# Binding a charged and greasy face of an S4 domain: worked trials with a nanobody

How can one small protein grip a surface that offers positive charge, an acidic loop and greasy patches side by side? Charged groups want partners of opposite charge, while nonpolar side chains want to be covered by other nonpolar ones. The target is an RNA-binding S4 domain-containing protein from Alphaproteobacteria, and the binder is a nanobody. S4 domains are a widespread family of small RNA-binding modules.

No measured affinities support anything below: the structures and the outcomes are all computed.

Target sequence: MRLDKWLWHARFFKTRSLATRYIEKSRCRIDGRVVDKAHATVAPGMVLTFALGPKVRVVRVVALGERRGPAPEARSLYEEIEPR

Starting nanobody sequence: QVQLVESGGGLVQAGGSLRLSCAASGSFSSNYYVGWYRQAPGKQRELVAVIFSDGNTLYADSVEGRSTISSDNAKNTVYLQLSSLKPEDTAVYYCNALDFPGGSGRLVYAYWGQGTQVTVSS

The predicted pose of the binder on its target:
């Protein structure tokens, strides 16, 4: 699945075009490596790093999702890699 | 396996500066990051800054313009320079590393230091 679509499915961005513009600023990473193409492939198990507001987020992709669902469904698509 | 040891914390007056150090023993893969987190009493732990193995950095908004994260690969040490310190910066500062060696399991190893106290007096 495209990175911009997944970020939108997971509700990290309100619109897909916001996700696209964010990725093109080279501020997103997959498995620690910089990504600047919004069409970069996302798969379960990948670790994403990106800034969202006042926080830097580190998340593992759990599922791709079939749609941009409500917030509880979107939360199920990833897990935080947080310090305990 | 890697061990992280923080140092450089202490008591400092508002407006002052500190440099925190995170020394790593052992070896990371070619793909990792080192981050600094902080936790104030009664608050959740928050990310402060991160430096990636490629040299790129990210900062939390709360410290942007007042902090610099850097690395000395020869010493296997990451530094967090804090300036214009405020009482709100009082916290335990933790060093964290994520190592992405790759492979079929997409392994991610996480390491934590014990923390170093920073106290900013008014």
């Amino acid at each position: 699945m495209r990175l911009d679509k997944w970020l939108w499915h997971a509700r990290f961005f309100k619109t897909r075009s916001l996700a696209t513009r964010y990725i093109e600023k080279s501020r997103c990473r997959i498995d620690g490596r910089v990504v600047d193409k919004a069409h970069a492939t996302v798969a379960p198990g990948m670790v994403l790093t990106f800034a969202l507001g006042p926080k830097v987020r580190v998340v593992r992709v759990v599922a791709l999702g079939e749609r941009r669902g409500p917030a509880p469904e979107a939360r199920s698509l990833y897990e935080e890699i947080e310090p305990r | 396996q890697v061990q992280l040891v923080e140092s450089g914390g202490g008591l400092v007056q508002a407006g002052g500066s500190l440099r925190l150090s995170c020394a790593a023993s052992g070896s990371f893969s070619s793909n990792y990051y080192v981050g600094w987190y902080r936790q104030a009493p009664g608050k959740q732990r928050e990310l402060v800054a991160v430096i990636f193995s490629d040299g790129n950095t990210l900062y939390a908004d709360s410290v942007e313009g007042r902090s610099t994260i850097s690395s000395d690969n020869a010493k296997n040490t990451v530094y967090l320079q804090l300036s214009s310190l405020k009482p709100e910066d009082t916290a335990v500062y933790y060093c964290n590393a994520l190592d992405f060696p790759g492979g079929s399991g997409r392994l991610v190893y996480a390491y934590w230091g014990q923390g170093t106290q920073v106290t900013v007096s008014s």

Residues are numbered sequentially along each chain, not by an antibody scheme. On the target, Arg27, Arg29 and Arg33 supply positive charge, with Asp31 among them. Val47, Phe50, Val56 and Val58 give nonpolar surface on the strands, and Ile81, Glu82 and Pro83 form a mixed edge. Each trial mutates the parent sequence, which is the best design so far by prediction.

## Trial 1: F100R

Problem: Binder Phe100, in CDR3, lies against target Asp31, Gly32 and Val47. What happens when mutation F100R replaces this aromatic ring with a long, positively charged side chain?

Solution: F100R comes out behind in the prediction, so the parent sequence stays. The model gives no reliable placement for Arg100. A likely reason is the loss of nonpolar surface against Val47.

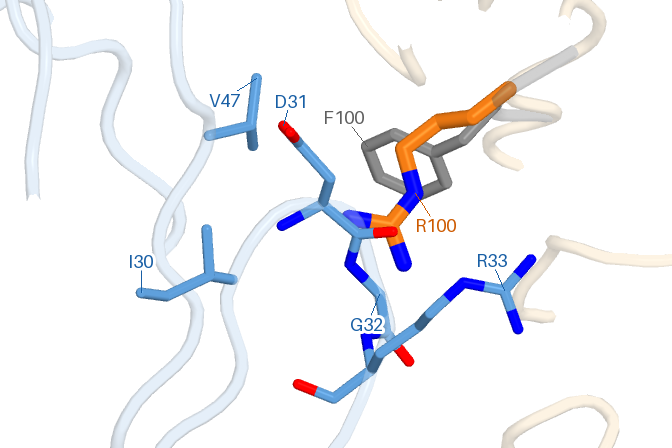
F100R in close-up, with the old side chain gray, the new one orange and target Ile30, Asp31, Gly32, Arg33 and Val47 blue; the variant is laid onto the earlier design's pose. Dashes in these pictures mark polar contacts in a single prediction; some don't hold up in repeat predictions, and the text doesn't count them.

## Trial 2: L58F

Problem: Binder Leu58, in CDR2, covers target Val56. Does mutation L58F, which puts a larger aromatic side chain there, help?

Solution: The two designs are level by the score, and the parent sequence is kept. Phe58 still covers Val56 and also reaches Ala51. Both residues are nonpolar, which may be why so little shifts in the prediction.

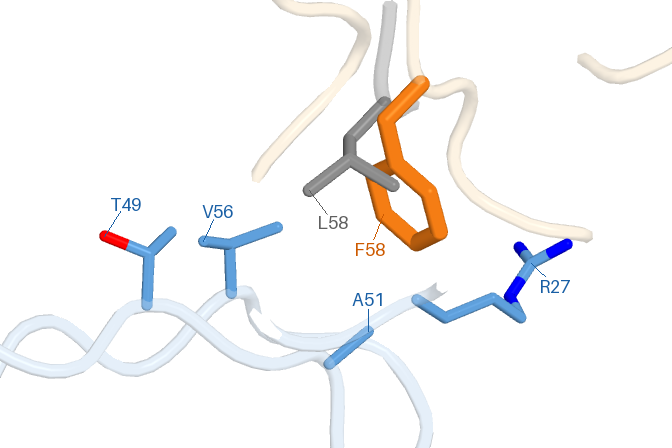
L58F in close-up, with target Arg27, Thr49, Ala51 and Val56.

## Trial 3: D54N

Problem: Binder Asp54, in CDR2, forms a salt bridge with target Arg29. Mutation D54N keeps the size and polarity but removes the charge. Is polarity enough?

Solution: D54N is predicted to impair binding, and the parent sequence is unchanged. Asn54 has no dependable modelled position. The probable cause is electrostatic: a neutral side chain cannot form a salt bridge with Arg29.

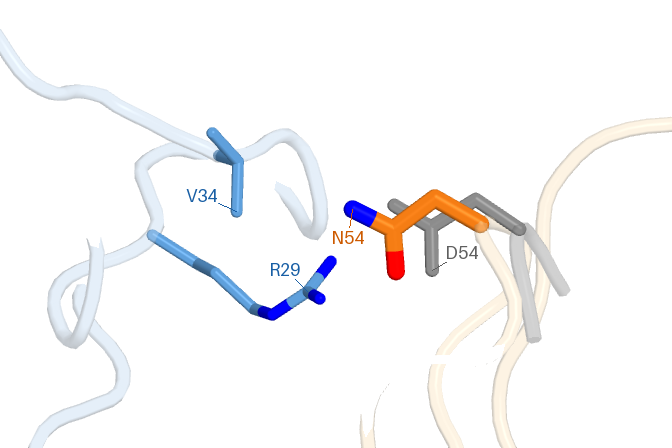
D54N in close-up, laid onto the earlier design's pose, with target Arg29 and Val34.

## Trial 4: D54E + L98E

Problem: Asp54 holds its salt bridge with target Arg29, while binder Leu98, in CDR3, rests against target Ile81. Mutation D54E keeps the charge on a longer side chain; L98E swaps a nonpolar side chain for an acid. How does the pair fare?

Solution: The pair is inferior by the score, and neither mutation is carried forward. Neither glutamate is placed with confidence. Setting a charge against nonpolar Ile81 is a plausible cost, but the trial does not separate the two mutations.

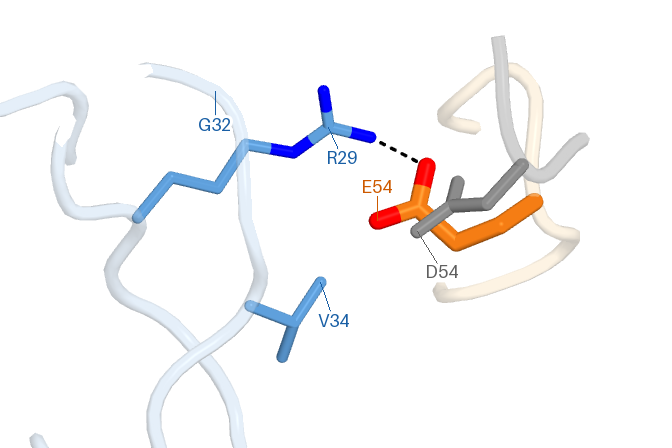
D54E in close-up, with target Arg29, Gly32 and Val34.

## Trial 5: N56D + A110I

Problem: Binder Asn56, in CDR2, makes only slight contact with target Arg29 and Val34. Ala110, in CDR3, has no lasting contact. What do an acid at 56 and a larger nonpolar side chain at 110 do together?

Solution: This pair is computed to be favorable, and both mutations enter the parent sequence. Asp56 forms a salt bridge with Arg29, and Ile110 rests against Ile81. Binder Asp61 gains a backbone-to-backbone hydrogen bond with target Pro54, while binder Arg106 loses its salt bridge with Asp31. Opposite charges at Arg29 and nonpolar contact at Ile81 both suit the site, but the gain cannot be divided between them.

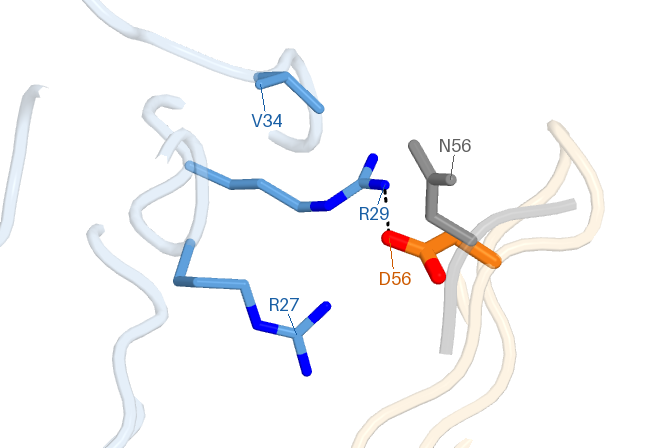
N56D in close-up, with target Arg27, Arg29 and Val34.

## Trial 6: Y33L + L58F

Problem: Binder Tyr33, in CDR1, hydrogen-bonds to target Thr49, and Leu58 covers Val56. Mutation Y33L gives up the polar group; L58F returns, now in a new background. What is the net effect?

Solution: The double mutant comes out far ahead in the prediction, and both mutations are carried forward. Leu33 has only a marginal contact with Thr49, but Phe58 now lies against Arg27, Thr49, Phe50 and Val56. Elsewhere, binder Arg45 gains a salt bridge with Glu82, Leu47 reaches Val58, and the backbone of Thr57 hydrogen-bonds to Arg27. Greater aromatic coverage by Phe58 may contribute, but L58F alone made little difference earlier, so it cannot take the credit by itself.

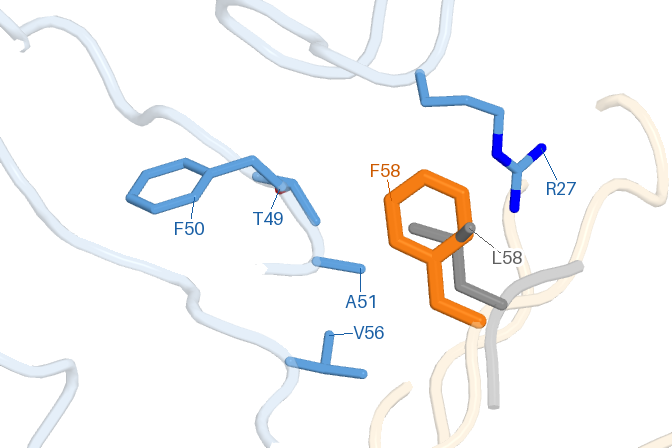
L58F in close-up, with target Arg27, Thr49, Phe50, Ala51 and Val56.

## Trial 7: F52W + F100R

Problem: Binder Phe52, in CDR2, touches target Arg29, Gly32 and Thr49, and Phe100 still covers Asp31, Gly32 and Val47. Can a larger aromatic at 52 accompany an arginine at 100?

Solution: By the score the pair is far inferior, and the parent sequence stands. Trp52 keeps only Arg29, and Arg100 finds no stable partner. Arg45 loses its salt bridge with Glu82, Leu47 loses Val58, and Phe58 loses Phe50. Arginine at 100 was also unfavorable alone, so lost nonpolar contact there probably contributes; the share due to Trp52 is unknown.

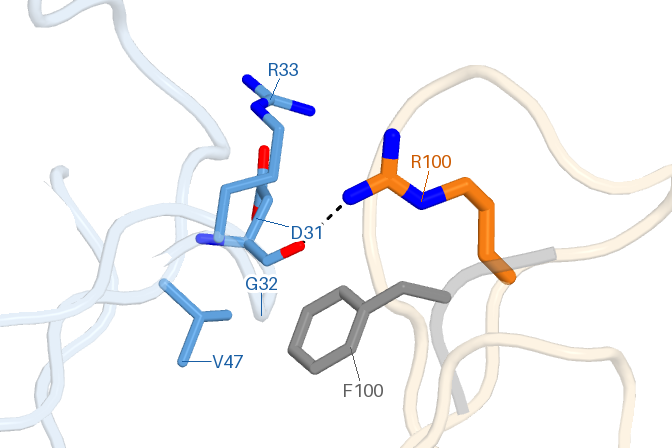
F100R in close-up, with target Asp31, Gly32, Arg33 and Val47.

## Trial 8: F52I + D56N

Problem: Phe52 touches Arg29, Gly32 and Thr49, while Asp56 now forms salt bridges with both Arg27 and Arg29. What follows if the ring becomes a smaller nonpolar side chain and the acid becomes neutral?

Solution: Binding is predicted to be strongly impaired, and neither mutation is kept. Neither Ile52 nor Asn56 is confidently positioned. Loss of the negative charge facing two arginines is a likely factor, though F52I may matter as well.

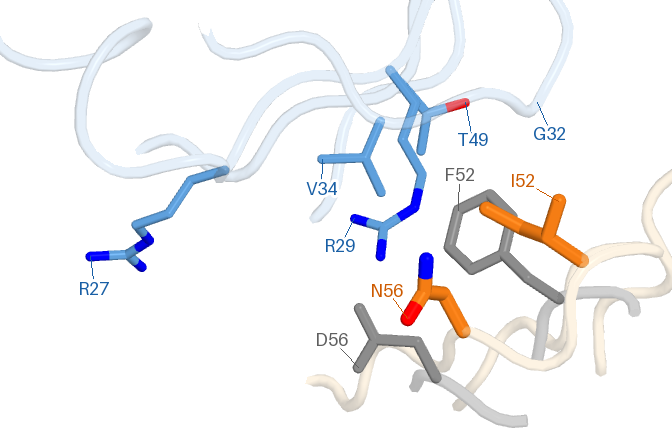
F52I and D56N in close-up, with target Arg27, Arg29, Gly32, Val34 and Thr49.

## Trial 9: D56E

Problem: Asp56 bridges to Arg27 and Arg29. Mutation D56E preserves the charge and lengthens the side chain. Is charge all that matters here?

Solution: D56E is computed to be unfavorable, so Asp56 remains in the parent sequence. Glu56 keeps its salt bridge with Arg29 and lies against it, but the one with Arg27 is gone. So are the Thr57 backbone hydrogen bond to Arg27 and the contacts of Phe58 with Thr49 and Phe50. The extra length probably suits this spot less well.

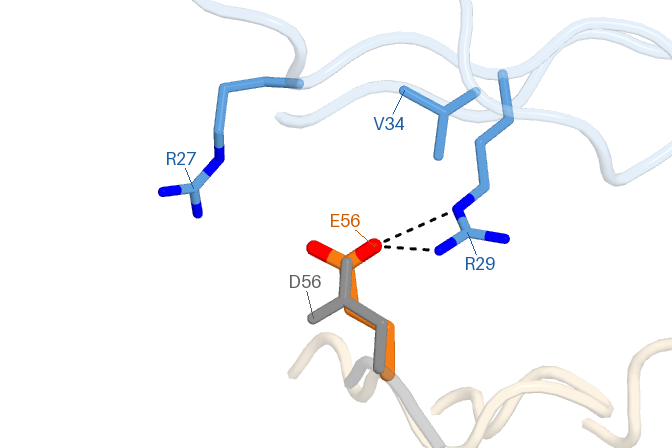
D56E in close-up, with target Arg27, Arg29 and Val34.

## Trial 10: F52L + D56S

Problem: The same two positions are mutated again. Phe52 touches Arg29, Gly32 and Thr49, and Asp56 bridges to Arg27 and Arg29. Do leucine and a small polar serine serve instead?

Solution: The design falls far behind in the prediction, leaving the parent sequence as it was. Neither new side chain has a trustworthy placement. Serine carries no charge to pair with the arginines, a reasonable partial explanation, but the effect of F52L is not isolated.

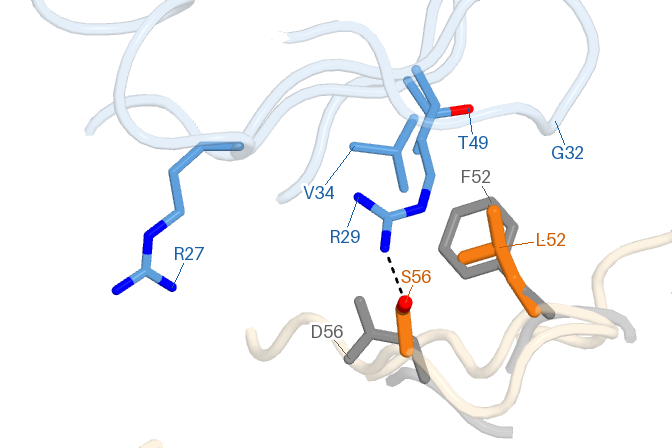
F52L and D56S in close-up, with target Arg27, Arg29, Gly32, Val34 and Thr49.

## Trial 11: L107G

Problem: Binder Leu107, in CDR3, has no lasting contact with the target. Does it matter if mutation L107G removes its side chain?

Solution: L107G is predicted to improve binding and joins the parent sequence. Gly107 touches nothing steadily either, so its own contacts do not explain the result. Its neighbors do change: Ser104 and the backbone of Gly105 hydrogen-bond to Asp31, and Val108 reaches Val47, while Arg106 loses Met46. Glycine's small size and flexibility may let the loop settle differently.

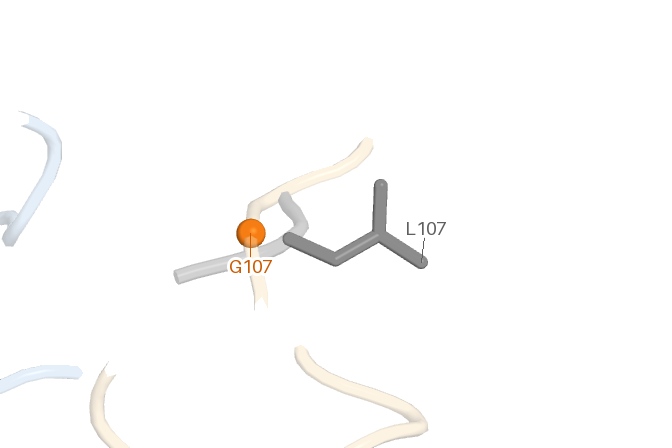
L107G in close-up, with no target residue close enough to be drawn.

## Trial 12: N31Q + F52D

Problem: The side chain of binder Asn31, in CDR1, hydrogen-bonds to the backbone of Asp31 on the target. Phe52 now lies against Arg29 and Thr49. What do a longer amide at 31 and an acid at 52 achieve?

Solution: This pair is far inferior by the score, and the parent sequence is retained. Gln31 keeps the old hydrogen bond and adds contact and a hydrogen bond with Arg33. Asp52 forms a salt bridge with Arg29, but Asp54 loses its own, and Asp56 loses Arg27 while gaining a backbone hydrogen bond to Arg29. Phe58 gains Ala51, Ser104 rests against Asp31, and Leu47 loses Val58. The new acid seems to displace existing charge pairing rather than add to it, while the aromatic surface is lost.

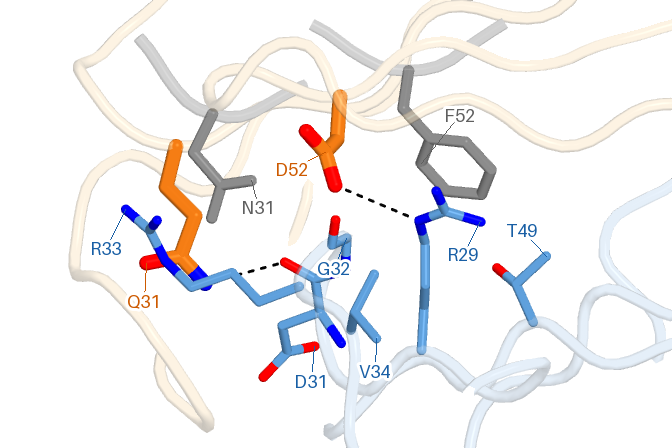
F52D and N31Q in close-up, with target Arg29, Asp31, Gly32, Arg33, Val34 and Thr49.

## Trial 13: L33K + F58Y

Problem: Leu33 only grazes Thr49, while Phe58 covers Arg27, Thr49, Phe50 and Val56. Can a lysine at 33 find a partner, and can tyrosine stand in for phenylalanine?

Solution: The pair comes out behind in the prediction and is not carried forward. Lys33 does form a salt bridge with Glu82, but the binder shifts. Tyr58 touches only Ala51 and Val56. Asn31 gains Gly32, and binder Tyr37 gains a hydrogen bond to Glu82 and contact with Pro83; Leu47 loses Val58, and Asp56 and Thr57 lose Arg27. Tyrosine's added polar group may fit this partly nonpolar patch less well, but the two mutations remain entangled.

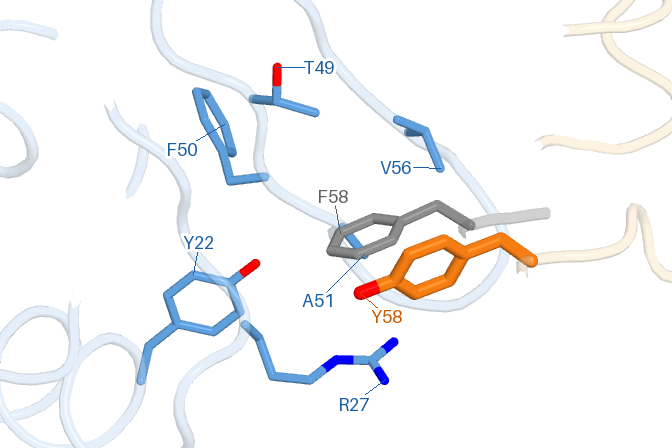
F58Y in close-up, with target Tyr22, Arg27, Thr49, Phe50, Ala51 and Val56.

## Trial 14: N31G + V108I

Problem: Asn31 hydrogen-bonds to the backbone of target Asp31, and Val108, in CDR3, covers Val47. What happens when one side chain is removed and the other enlarged?

Solution: Together these mutations are predicted to impair binding, and the parent sequence stays. Gly31 has no lasting contact, and Ile108 has only a faint one with Val47. Asp56 and Thr57 also lose their bonds to Arg27. Glycine has no side chain to form the hydrogen bond, a likely part of the cost; the part played by V108I is unclear.

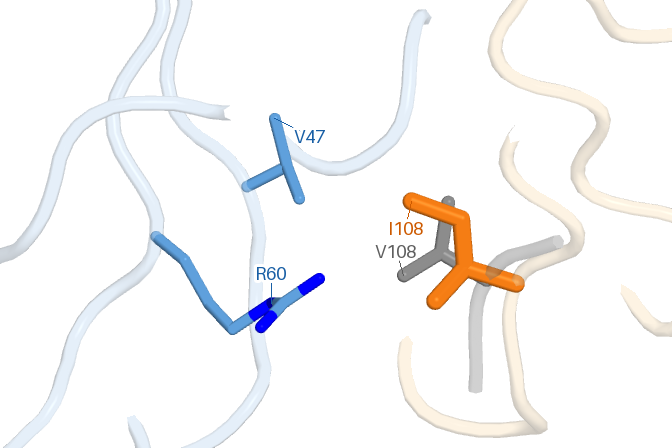
V108I in close-up, with target Val47 and Arg60.

## Trial 15: T57Q + S104N

Problem: The backbone of Thr57, in CDR2, hydrogen-bonds to Arg27, and Ser104, in CDR3, hydrogen-bonds to Asp31. Do larger polar side chains at both positions help?

Solution: The combination is computed to be unfavorable, and neither mutation is adopted. Gln57 has little contact with Arg27. Asn104 still reaches Asp31, now through its backbone, and Asp56 adds contact with Arg29. The missing hydrogen bond to Arg27 is a possible cause, not an isolated one.

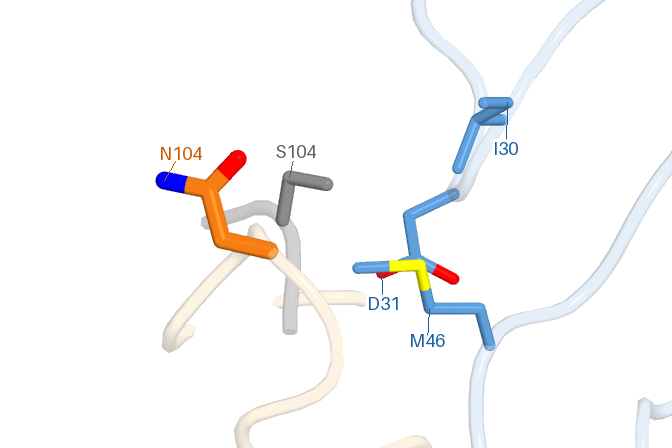
S104N in close-up, with target Ile30, Asp31 and Met46.

## Trial 16: F100Q

Problem: Phe100 lies against Asp31, Gly32 and Val47. Can an uncharged but polar side chain, introduced by F100Q, take its place?

Solution: F100Q falls far behind by the score, and Phe100 is kept. The model cannot place Gln100 reliably. Polar glutamine probably makes a poor substitute for an aromatic ring beside Val47.

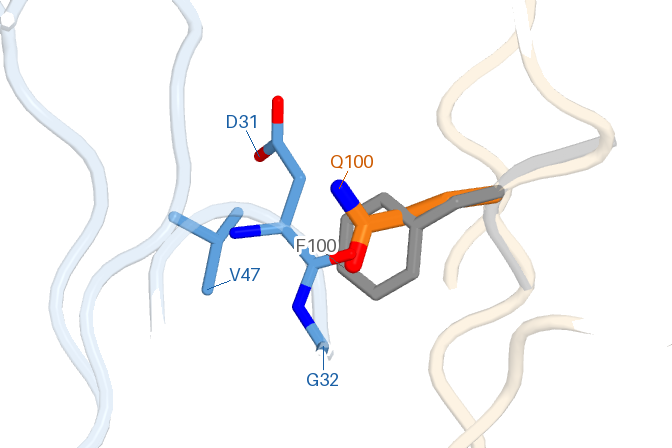
F100Q in close-up, laid onto the earlier design's pose, with target Asp31, Gly32 and Val47.

## Trial 17: G105W

Problem: The backbone of Gly105, in CDR3, hydrogen-bonds to Asp31. Does G105W, which adds a very large aromatic side chain, bring new contact?

Solution: G105W is inferior in the prediction, and the parent sequence is unchanged. Trp105 makes no lasting contact. The hydrogen bonds of residues 104 and 105 to Asp31 disappear, as does Val108's contact with Val47; Phe58 gains Ala51. The bulk of tryptophan may keep the loop from its former approach.

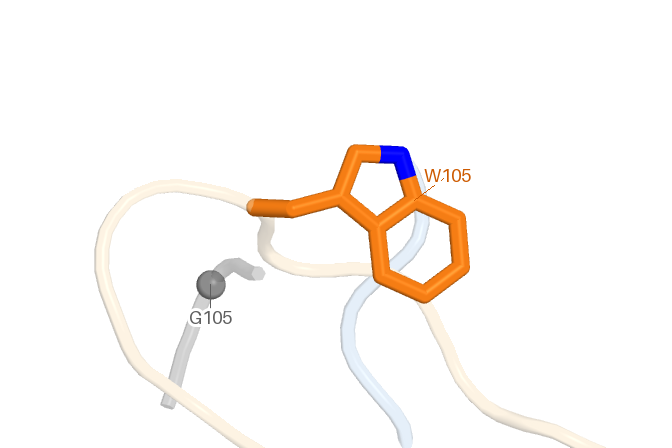
G105W in close-up, with the old binder laid onto the new pose and no target residue close enough to be drawn.

## Trial 18: T57L + F100Y

Problem: Thr57 offers its backbone to Arg27, and Phe100 covers Asp31, Gly32 and Val47. What do a nonpolar side chain at 57 and a hydroxyl on the ring at 100 do?

Solution: The pair is predicted to impair binding, and neither mutation is kept. Leu57 preserves the backbone hydrogen bond, but Tyr100 retains only Asp31. Asp56 gains contact with Arg29 and Ser104 with Asp31, while Leu47 loses Val58 and Val108 loses Val47. The added polarity at 100 may weaken the nonpolar contact, though T57L could also contribute.

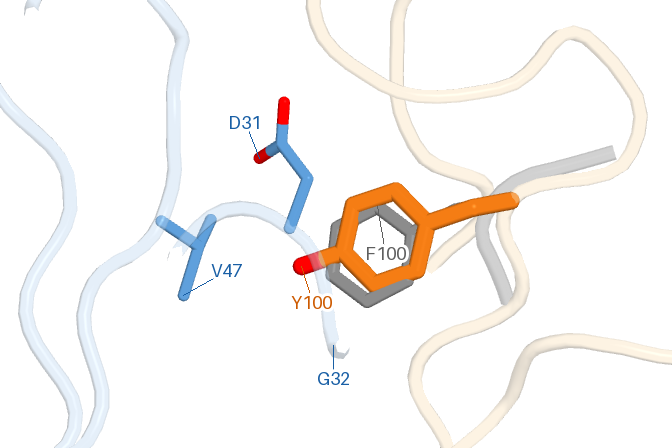
F100Y in close-up, with target Asp31, Gly32 and Val47.

## Trial 19: F100L

Problem: Phe100 covers Asp31, Gly32 and Val47. If nonpolar character is what counts, should leucine do as well?

Solution: F100L is computed to be strongly unfavorable, and the parent sequence stands. Leu100 keeps Val47 but not Asp31 or Gly32, and the binder shifts. Asn31 gains Gly32, Phe58 gains Ala51 and Leu98 gains Val58; Arg45 loses Pro83, Leu47 loses Val58 and Thr57 loses Arg27. Leucine is smaller and not aromatic, so it probably cannot cover the same surface.

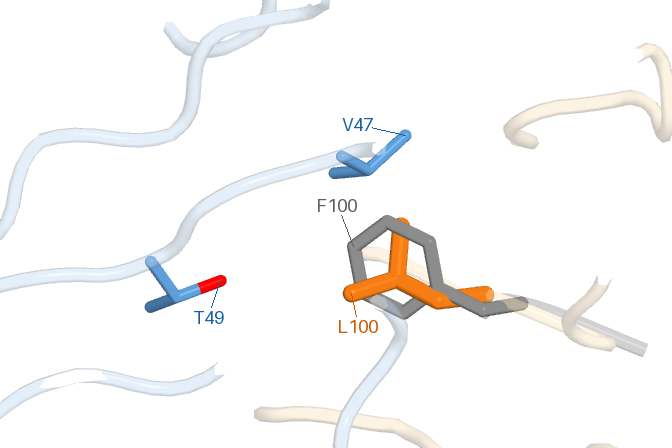
F100L in close-up, with the old binder laid onto the new pose and target Val47 and Thr49.

## The final design

The best design by prediction is the parent sequence that emerged from the L107G trial. It carries N56D, A110I, Y33L, L58F and L107G, and it is predicted to be far superior to the starting nanobody.

Final nanobody sequence: QVQLVESGGGLVQAGGSLRLSCAASGSFSSNYLVGWYRQAPGKQRELVAVIFSDGDTFYADSVEGRSTISSDNAKNTVYLQLSSLKPEDTAVYYCNALDFPGGSGRGVYIYWGQGTQVTVSS

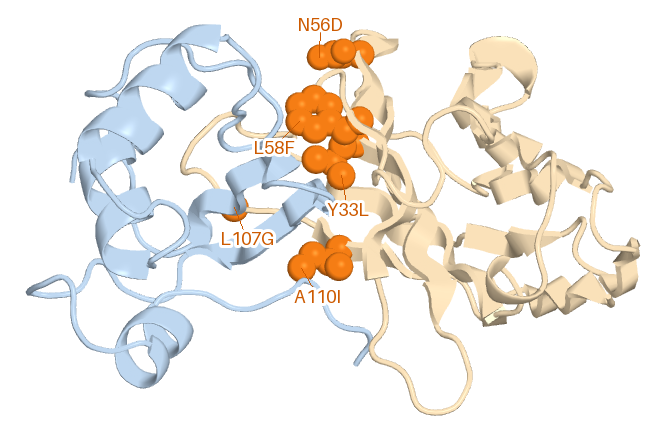
The whole final complex, with the target pale blue, the binder pale orange and the side chains that differ from the start shown as orange spheres.

## What this target wants from a binder

The predictions favor acids of the right length facing Arg27 and Arg29. Asp54 and Asp56 fill this role: D54N and D56E each fall behind alone, so neither polarity nor charge by itself is sufficient. Other replacements at these positions came with partners and say less.

They also favor phenylalanine at 100, against Asp31, Gly32 and Val47. Arginine, glutamine and leucine all fail there singly in the prediction, and tyrosine does no better alongside T57L. Phe52 looks valuable too, since every design that replaces it ranks far behind, but always with a second mutation. Phe58 belongs to the largest gain, yet its benefit appears only together with Y33L.

Around Asp31, the model favors a compact CDR3 loop, with Gly105 and Gly107 leaving room for hydrogen bonds from 104 and 105. Asn31 adds another, though its value is not isolated. At the edge, nonpolar Leu98 and Ile110 suit Ile81, while Arg45 pairs with Glu82.

What to avoid, on these predictions, is bulk at 105, polar or smaller side chains at 100, and an extra acid at 52 that competes for an arginine already paired. A new salt bridge is no guarantee of a better predicted design if established contacts are lost to make it.